# Mutating an antibody Fv against a helix-turn-helix regulator

The starting design is an antibody Fv whose six CDR loops sit against a helix-turn-helix transcriptional regulator from Alphaproteobacteria. All structures and outcomes here come from computation, not from an assay.

Target sequence: MLGTELPEWRSRNRFTQDTLRMALGVKSRQTIITWEKSTEPLPRLVELALMTLERFPEERKVTTLATVHRTPIPASF

Starting design: VH: EVTLKESGPALVKPTQTLTLTCTFSGFSLSTNYIWAGWIRQPPGKALEWLANIYSKDRKYYNPSLKNRLTISKDTSKNQVVLTMTNMDPVDTATYYCARGGAEGLDVWGQGTMVTVSS VL: DIQMTQSPSSLSASVGDRVTITCLASEDVYGLLAWYQQKPGKAPKLLIYAADYLQSGVPSRFSGSGSGTDYTLTISSLQPEDFATYYCQQDYRPPYTFGGGTKVEIK

Predicted starting complex, target first:
């Protein structure tokens, strides 16, 4: 996925730039803005995170450790 | 100000094909985060989603309409077009186009009433 | 297909009342749930998106809540302009189904 393709992907999946940065654990909306201007492929790690959000809709909301019991991302690759 | 306007025939005979056009004003369909949808509402009844078209030409259709629907866009005319084949009296409804974004359907046209009758 | 069951189908209320409308999805929609207001002869208007986010320009007396299959629209103090029909819609997967609507009438 090219960075310039991200706006369509996130709109179709009902992410604003701010809700997407929160779901990805990114501190700044500016990072999303920078990605969306890029004509280069998104970093592989980012692409995998977007596929995860699409495949596992429960991951859309950031939760505190004290309130959620869920399977972590596998540590072994 | 962003506005949408539906246009097409008010009366269609059974078995005919309906073509509806949605014209966007005050905003460009070439905007990469914007998509469009069609929704209908039979008189006195609930809203029914028909189809969406996204900026990269990805399309989704209501499967209950068994491939009767085609959605397309012409960004040079700032228009979205819905075609519905084999019209039946049960398809009598107000047809809306709407603009979508990350929030959902944030701008709607006024709707156009389509009656399917002999 | 995901079925959306709204309740009640109609209600009567007075200005100033707290009004609660519910929407039940036949399967988890993961908070991808919008609320629309429709007045007679008019197009619907987006009120709430993603279950609990207020659309720009919508009065703060409107709020949404819920998760999983159960969602609620609340009007904290009903105003004369709030007499309308309200629809929920799931945004999780196509077909993007609407609820049957809830008509809020003057008592």
């Amino acid at each position: 996925m090219l960075g310039t393709e991200l706006p369509e992907w996130r709109s179709r999946n009902r992410f604003t730039q701010d809700t997407l940065r929160m779901a990805l654990g990114v501190k700044s909306r500016q990072t999303i803005i920078t990605w969306e201007k890029s004509t280069e492929p998104l970093p592989r790690l980012v692409e995998l995170a977007l596929m995860t959000l699409e495949r596992f809709p429960e991951e859309r909301k950031v939760t505190t450790l004290a309130t959620v019991h869920r399977t972590p991302i596998p540590a072994s690759f | 100000e962003v506005t949408l306007k539906e246009s097409g025939p008010a009366l269609v005979k059974p078995t005919q094909t309906l073509t509806l056009t949605c014209t966007f004003s005050g905003f460009s369909l070439s905007t990469n985060y914007i998509w469009a949808g069609w929704i209908r509402q039979p008189p006195g009844k609930a809203l029914e989603w028909l189809a969406n078209i996204y900026s990269k030409d990805r399309k989704y259709y209501n499967p209950s309409l068994k491939n009767r629907l085609t959605i397309s866009k012409d960004t040079s005319k700032n228009q979205v077009v819905l075609t519905m084949t084999n019209m039946d009296p049960v398809d009598t409804a107000t047809y809306y186009c709407a603009r979508g974004g990350a929030e959902g359907l944030d701008v709607w046209g006024q709707g156009t009433m389509v009656t399917v009758s002999s | 297909d995901i079925q959306m069951t709204q309740s009640p189908s109609s209600l009567s209320a007075s200005v100033g009342d707290r009004v609660t409308i519910t929407c039940l999805a036949s399967e988890d929609v993961y908070g991808l749930l919008a609320w629309y207001q429709q007045k007679p002869g008019k197009a619907p208007k987006l009120l709430i998106y993603a279950a609990d986010y207020l659309q720009s320009g919508v009065p703060s007396r409107f709020s949404g809540s819920g998760s999983g299959t159960d969602y609620t629209l609340t009007i904290s103090s009903l105003q004369p302009e709030d007499f309308a029909t309200y629809y929920c819609q799931q945004d999780y997967r196509p077909p993007y189904t609407f609820g049957g609507g809830t008509k809020v009438e003057i008592k």

Numbering runs sequentially along each chain, not by an antibody scheme.

Target Arg14, a loop residue, lies against heavy-chain Trp35 and light-chain Leu32 and forms a salt bridge with light-chain Asp91. The first two heavy-chain CDRs cover the target helix from Pro7 to Arg12, while heavy-chain Ala102 rests on target Phe15 and Thr16. The light chain also meets target Pro57, Glu58, Arg60 and Lys61.

## Step 1

Heavy-chain glycine 104, which grazes target Arg14, changes to aspartate, and light-chain leucine 32, against target Arg14 and Arg60, to proline. The variant scores far below the starting design.

It has no reliable pose, so its contacts are unknown. Proline may distort the loop, or aspartate may crowd a space that suits glycine.

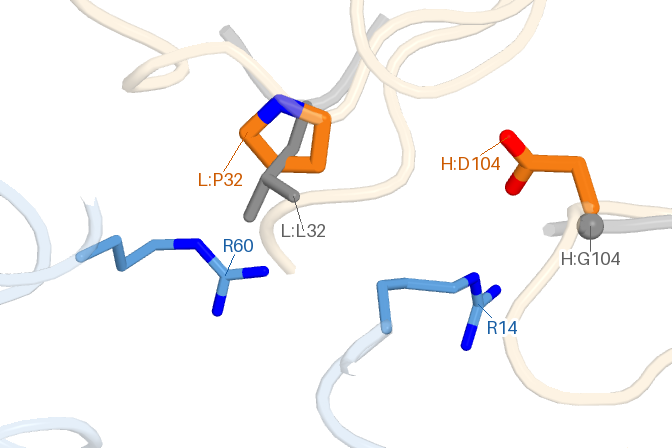
Light-chain leucine 32 to proline and heavy-chain glycine 104 to aspartate, overlaid on the earlier pose by target Arg14 and Arg60, with old side chains gray, new ones orange and target residues blue. Only one of the repeated predictions is pictured each time, with dashes for its possible hydrogen bonds; a bond that most other predictions lack is treated as absent in the text.

## Step 2

Heavy-chain alanine 102 to serine, at target Phe15 and Thr16, joins heavy-chain glycine 104 to aspartate, beside target Arg14. This pair is predicted to bind far worse.

The complex is too uncertain to read. Both mutations add polar groups, which may be costly to bury without partners.

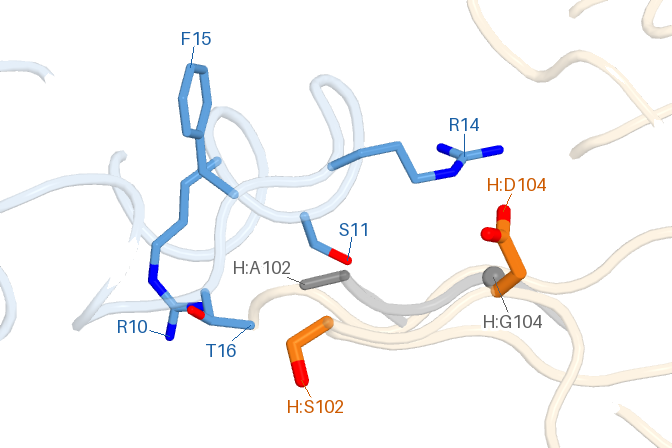
Heavy-chain alanine 102 to serine and glycine 104 to aspartate, overlaid on the earlier pose by target Arg14, Phe15 and Thr16.

## Step 3

Heavy-chain arginine 58, against target Arg12, goes to glycine, and light-chain aspartate 91, paired with target Arg14, to isoleucine. The combination is computed to be strongly unfavorable.

No dependable pose emerges. Isoleucine cannot keep the salt bridge, a plausible cost, but deleting the heavy-chain arginine's side chain may matter too.

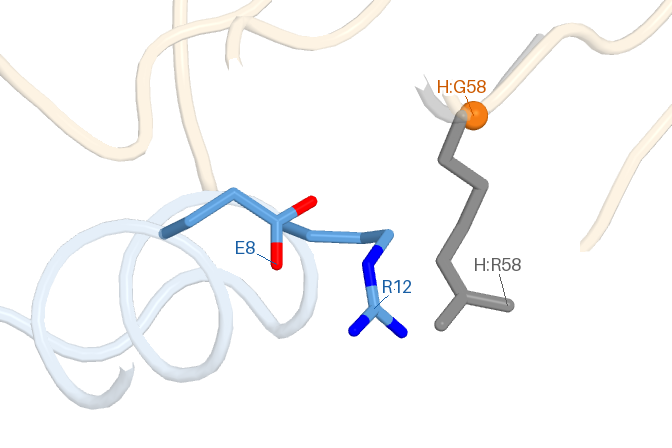
Heavy-chain arginine 58 to glycine, overlaid on the earlier pose by target Glu8 and Arg12.

## Step 4

The sole mutation is heavy-chain tyrosine 33 to glycine. The tyrosine lies on target Pro7 and makes a backbone hydrogen bond to target Ser11. The result is a far poorer predicted binder.

Its placement is uncertain. Aromatic rings pack well against proline, and glycine probably gives up that surface while loosening the loop.

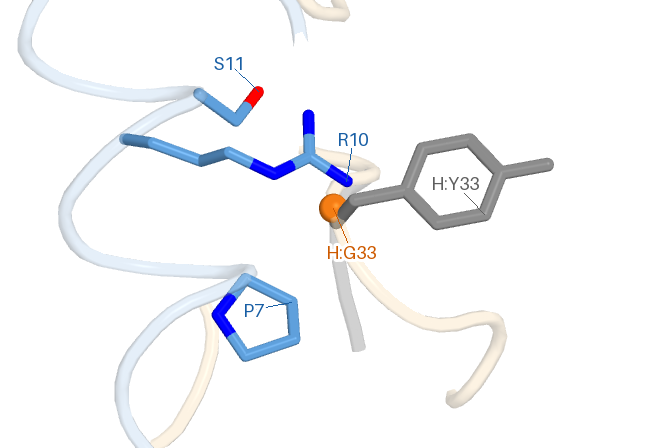
Heavy-chain tyrosine 33 to glycine, overlaid on the earlier pose by target Pro7, Arg10 and Ser11.

## Step 5

Heavy-chain glycine 104 to aspartate, near target Arg14, is paired with light-chain leucine 32 to glutamine, at target Arg14 and Arg60. Together they score far below the running best.

There is no trustworthy pose. All three variants with heavy-chain Asp104 fare badly, which makes it suspect, although none tests it alone.

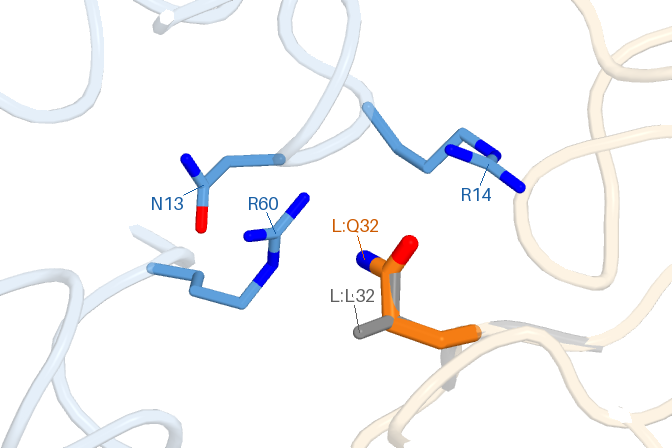
Light-chain leucine 32 to glutamine, overlaid on the earlier pose by target Asn13, Arg14 and Arg60.

## Step 6

Heavy-chain asparagine 32, on target Pro7, changes to phenylalanine, and heavy-chain arginine 58, on target Arg12, to aspartate. The variant is predicted to bind worse.

Its contacts cannot be assigned. Aspartate might be expected to relieve repulsion between the arginines, but lost reach or the bulky new ring may outweigh that.

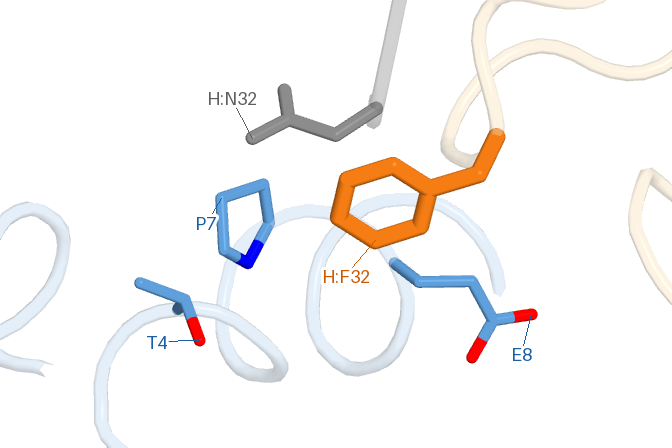
Heavy-chain asparagine 32 to phenylalanine, with target Thr4, Pro7 and Glu8.

## Step 7

This step combines heavy-chain arginine 58 to glutamine, at target Arg12, with light-chain leucine 32 to glutamate, at target Arg14 and Arg60. It yields a much poorer predicted binder.

The Fv finds no convincing position. The charge changes look suited to the target arginines, so the packing of the original side chains may count for more.

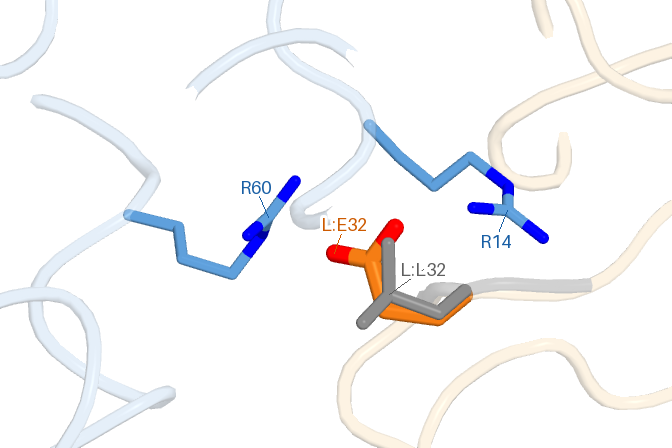
Light-chain leucine 32 to glutamate, overlaid on the earlier pose by target Arg14 and Arg60.

## Step 8

Heavy-chain asparagine 32, touching target Pro7, and heavy-chain alanine 102, touching target Phe15 and Thr16, both change to serine. The pair is computed to be unfavorable.

With the pose unsettled, one guess is that a small polar side chain serves these largely nonpolar contacts less well.

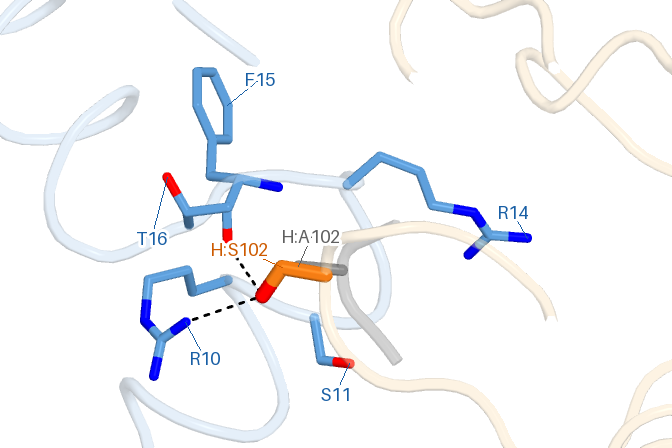
Heavy-chain alanine 102 to serine, with target Ser11, Phe15 and Thr16.

## Step 9

Heavy-chain tryptophan 35 goes to leucine and light-chain leucine 32 to phenylalanine. Both originals flank target Arg14, and the tryptophan also hydrogen-bonds to target Ser11. Predicted binding is far worse.

No reliable contacts emerge. Leucine lacks tryptophan's hydrogen-bond donor, and either mutation could reshape the space around the arginine.

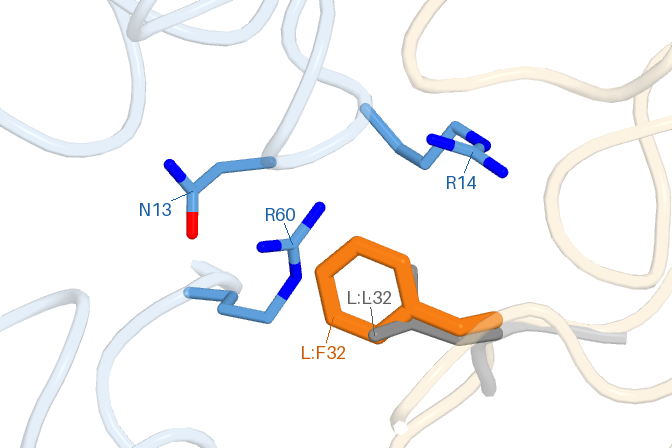
Light-chain leucine 32 to phenylalanine, overlaid on the earlier pose by target Asn13, Arg14 and Arg60.

## Step 10

Light-chain tyrosine 53, which only brushes target Thr19 and Met22, changes to arginine. The variant scores above the starting design and becomes the running best.

Light-chain Arg53 settles against target Thr19, while light-chain Asp52 loses its salt bridge to target Lys61. The flexible arginine may fit more closely, and its charge probably suits nearby target Asp18.

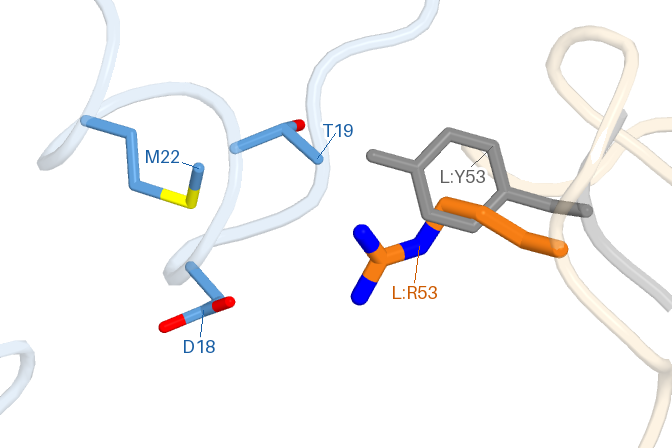
Light-chain tyrosine 53 to arginine, with target Asp18, Thr19 and Met22.

## Step 11

With light-chain Arg53 carried forward, light-chain tyrosine 30, on target Pro57 and Glu58, goes to methionine, and light-chain leucine 32, on target Arg14 and Arg60, to glutamine. These mutations are computed to be highly unfavorable.

The binding geometry is unclear. Losing either the ring against proline or the nonpolar leucine could weaken this patch.

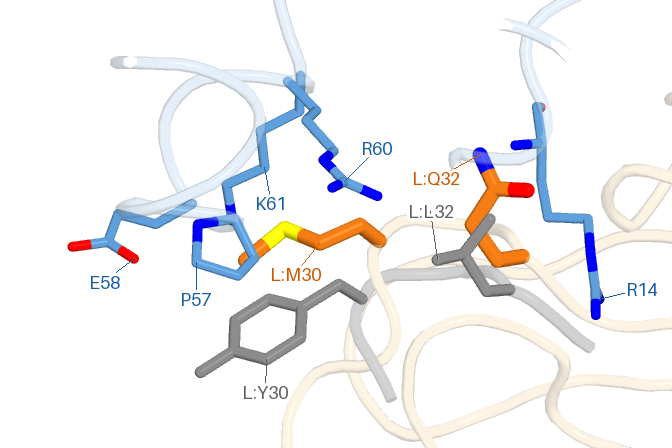
Light-chain tyrosine 30 to methionine and leucine 32 to glutamine, with target Arg14, Pro57, Glu58 and Arg60.

## Step 12

Heavy-chain arginine 58 to aspartate is now tested alone. In the running best, this arginine touches target Arg12 and also forms a salt bridge with target Glu8. The mutant is predicted to bind much worse.

It cannot be placed with confidence. A short acid may repel target Glu8, offsetting any attraction to target Arg12.

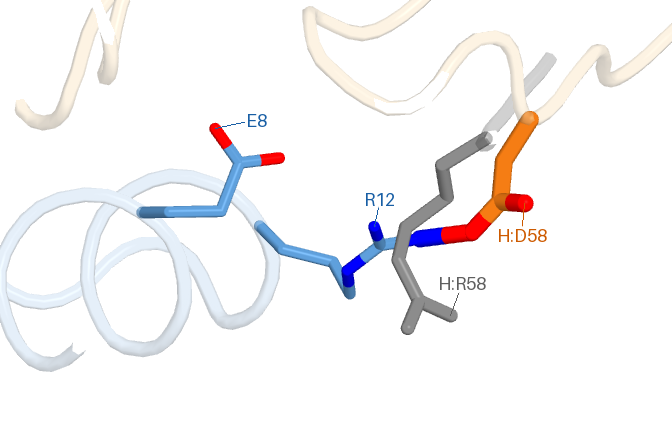
Heavy-chain arginine 58 to aspartate, with target Glu8 and Arg12.

## Step 13

Heavy-chain asparagine 32, at target Pro7, changes to proline, and light-chain arginine 53, at target Thr19, to serine. The design scores far below the running best.

Its pose is unreliable. Serine lacks the reach and charge of the arginine that helped earlier, and proline may also strain the heavy-chain loop.

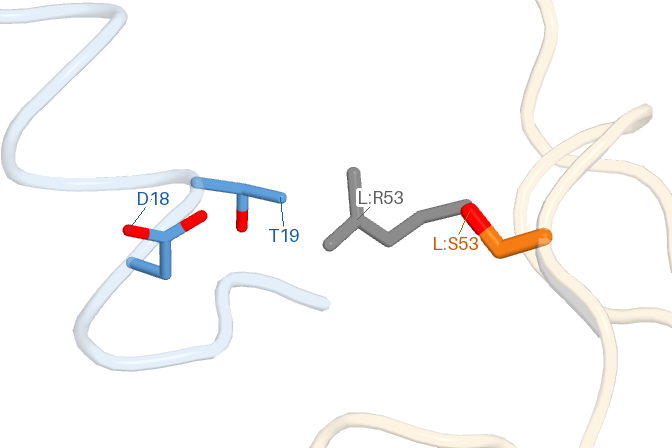
Light-chain arginine 53 to serine, overlaid on the earlier pose by target Asp18 and Thr19.

## Step 14

Heavy-chain tryptophan 35 to phenylalanine, at target Ser11 and Arg14, accompanies heavy-chain alanine 102 to serine, at target Phe15 and Thr16. A far poorer predicted binder results.

The interface is not clearly defined. A smaller ring may cover target Arg14 less well, but the serine also appears in two earlier losses.

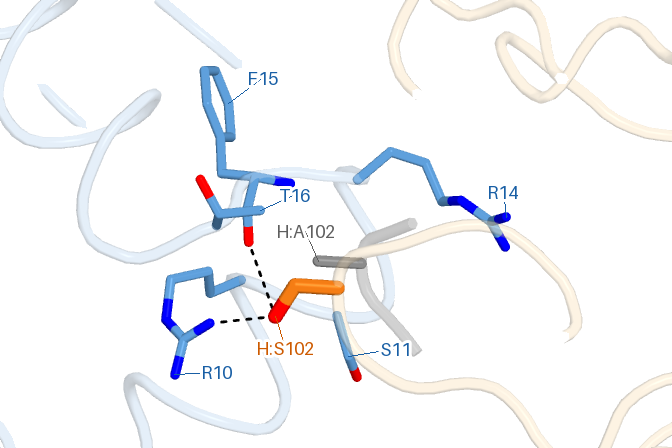
Heavy-chain alanine 102 to serine, with target Arg14, Phe15 and Thr16.

## Step 15

Heavy-chain tryptophan 35, contacting target Ser11 and Arg14, goes to valine, and light-chain tyrosine 92, on target Pro57, to phenylalanine. The pair is predicted to bind far worse.

No firm pose is available. The tyrosine loses only a hydroxyl, so removing the tryptophan's rings seems the likelier cause, though it is not isolated.

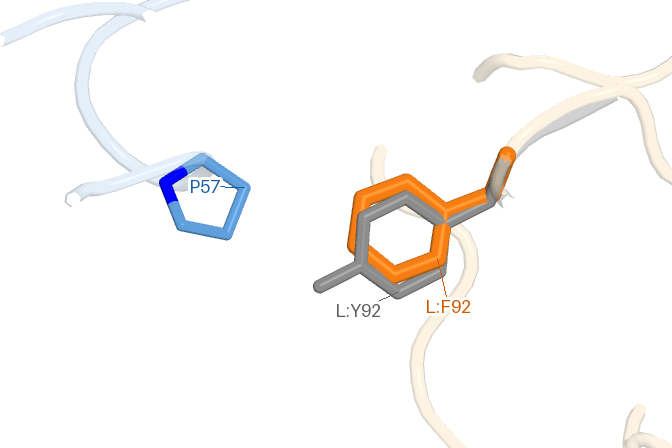
Light-chain tyrosine 92 to phenylalanine, overlaid on the earlier pose by target Pro57.

## Step 16

Light-chain tyrosine 92, on target Pro57, changes to threonine, and light-chain tyrosine 96, with no consistent target contact, to glutamine. This is a better predicted binder, and both mutations join the running best.

Light-chain Thr92 makes no lasting contact, and light-chain Gln96 just grazes target Arg14. Elsewhere, heavy-chain Lys56 gains a salt bridge to target Glu5. The local contacts do not explain the gain; smaller side chains may let the Fv settle differently.

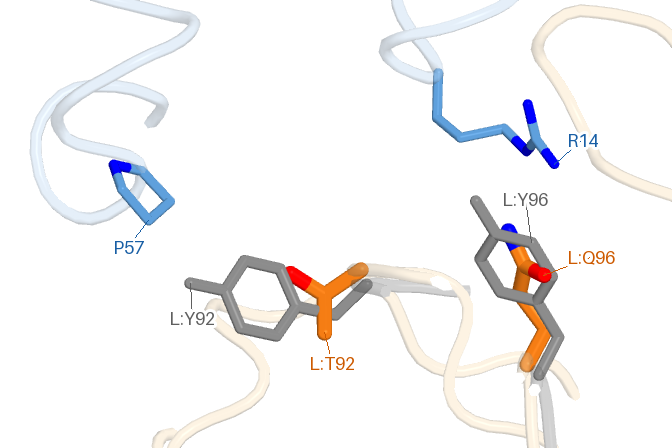
Light-chain tyrosine 92 to threonine and tyrosine 96 to glutamine, with target Arg14 and Pro57.

## Step 17

Heavy-chain arginine 58 goes to lysine and heavy-chain tyrosine 60 to aspartate. Both originals lie against target Arg12. The change is computed to be favorable, and both mutations are kept.

Heavy-chain Lys58 scarcely reaches target Arg12, and heavy-chain Asp60 has no stable target contact. Heavy-chain Asn32 trades its contact with target Pro7 for a hydrogen bond to the backbone of target Thr4. The pair may ease repulsion at target Arg12 while keeping a positive charge near target Glu8.

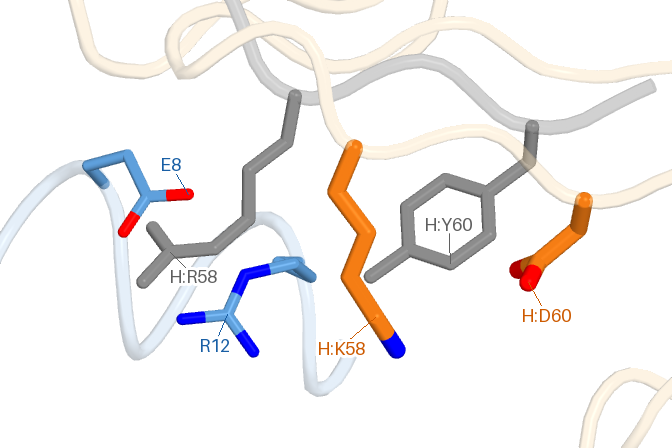
Heavy-chain arginine 58 to lysine and tyrosine 60 to aspartate, with target Glu8 and Arg12.

## Step 18

Heavy-chain tryptophan 35, against target Arg14, changes to aspartate, and light-chain aspartate 91, that arginine's salt-bridge partner, to tyrosine. The variant scores far below the running best.

Heavy-chain Asp35 takes over the salt bridge and hydrogen-bonds to target Ser11. Light-chain Tyr91 lies on target Arg14 and makes a backbone hydrogen bond to it. The heavy chain gains packing at target Glu8 and Arg12, but its Asn32 and Tyr33 lose their hydrogen bonds and its Lys56 loses its salt bridge. Exchanging the acid and the ring may shift the Fv enough to cost more than it gains.

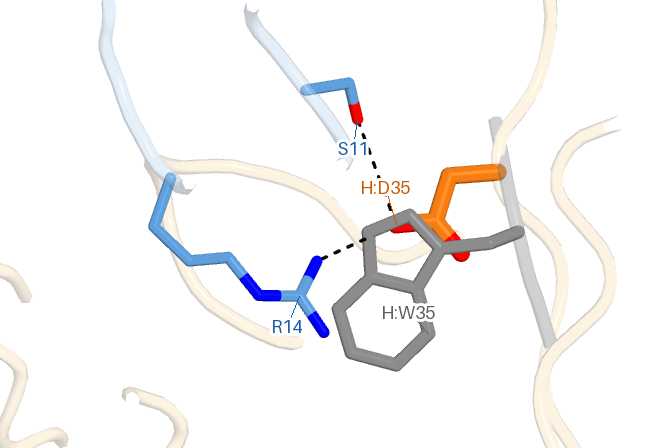
Heavy-chain tryptophan 35 to aspartate, with target Ser11 and Arg14.

## The final design

The overall best is the design from step 17, with light-chain Arg53, Thr92 and Gln96 and heavy-chain Lys58 and Asp60. It is predicted to bind far better than the start, with moderate confidence in the modelled interface.

Final design: VH: EVTLKESGPALVKPTQTLTLTCTFSGFSLSTNYIWAGWIRQPPGKALEWLANIYSKDKKDYNPSLKNRLTISKDTSKNQVVLTMTNMDPVDTATYYCARGGAEGLDVWGQGTMVTVSS VL: DIQMTQSPSSLSASVGDRVTITCLASEDVYGLLAWYQQKPGKAPKLLIYAADRLQSGVPSRFSGSGSGTDYTLTISSLQPEDFATYYCQQDTRPPQTFGGGTKVEIK

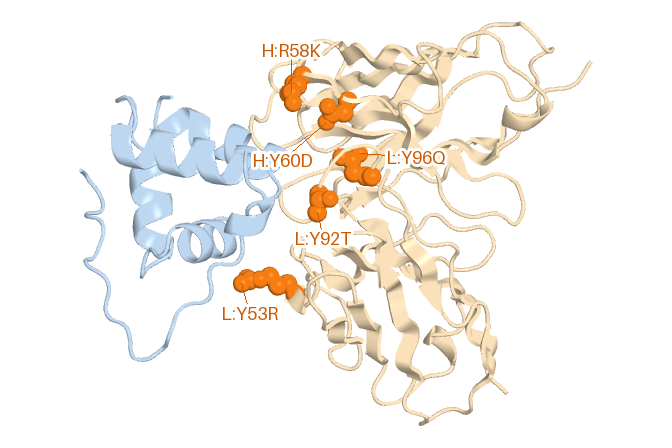
The final complex, with the target pale blue, the binder pale orange and side chains that differ from the start as orange spheres.

## What the target wants

The predictions favor holding target Arg14 between a large ring, heavy-chain Trp35, and an acid, light-chain Asp91. Around them they favor aromatics on the target's prolines (heavy-chain Tyr33 on Pro7, light-chain Tyr30 on Pro57), nonpolar light-chain Leu32 on target Arg60, and small heavy-chain Ala102 on target Phe15 and Thr16. Of these, only heavy-chain Tyr33 is tested alone.

At the edges, the predictions favor positive side chains facing target acids: in the final design, light-chain Arg53 pairs with target Asp18 and heavy-chain Lys56 with target Glu5. They also favor, as pairs, smaller polar residues at light-chain 92 and 96, and heavy-chain Lys58 with Asp60.

They disfavor glycine at heavy-chain 33, aspartate at heavy-chain 58 and, less certainly, aspartate at heavy-chain 104 or serine at heavy-chain 102. Every variant that replaces heavy-chain Trp35, light-chain Leu32 or light-chain Asp91 is predicted to bind far worse, even when it offers target Arg14 a new acid.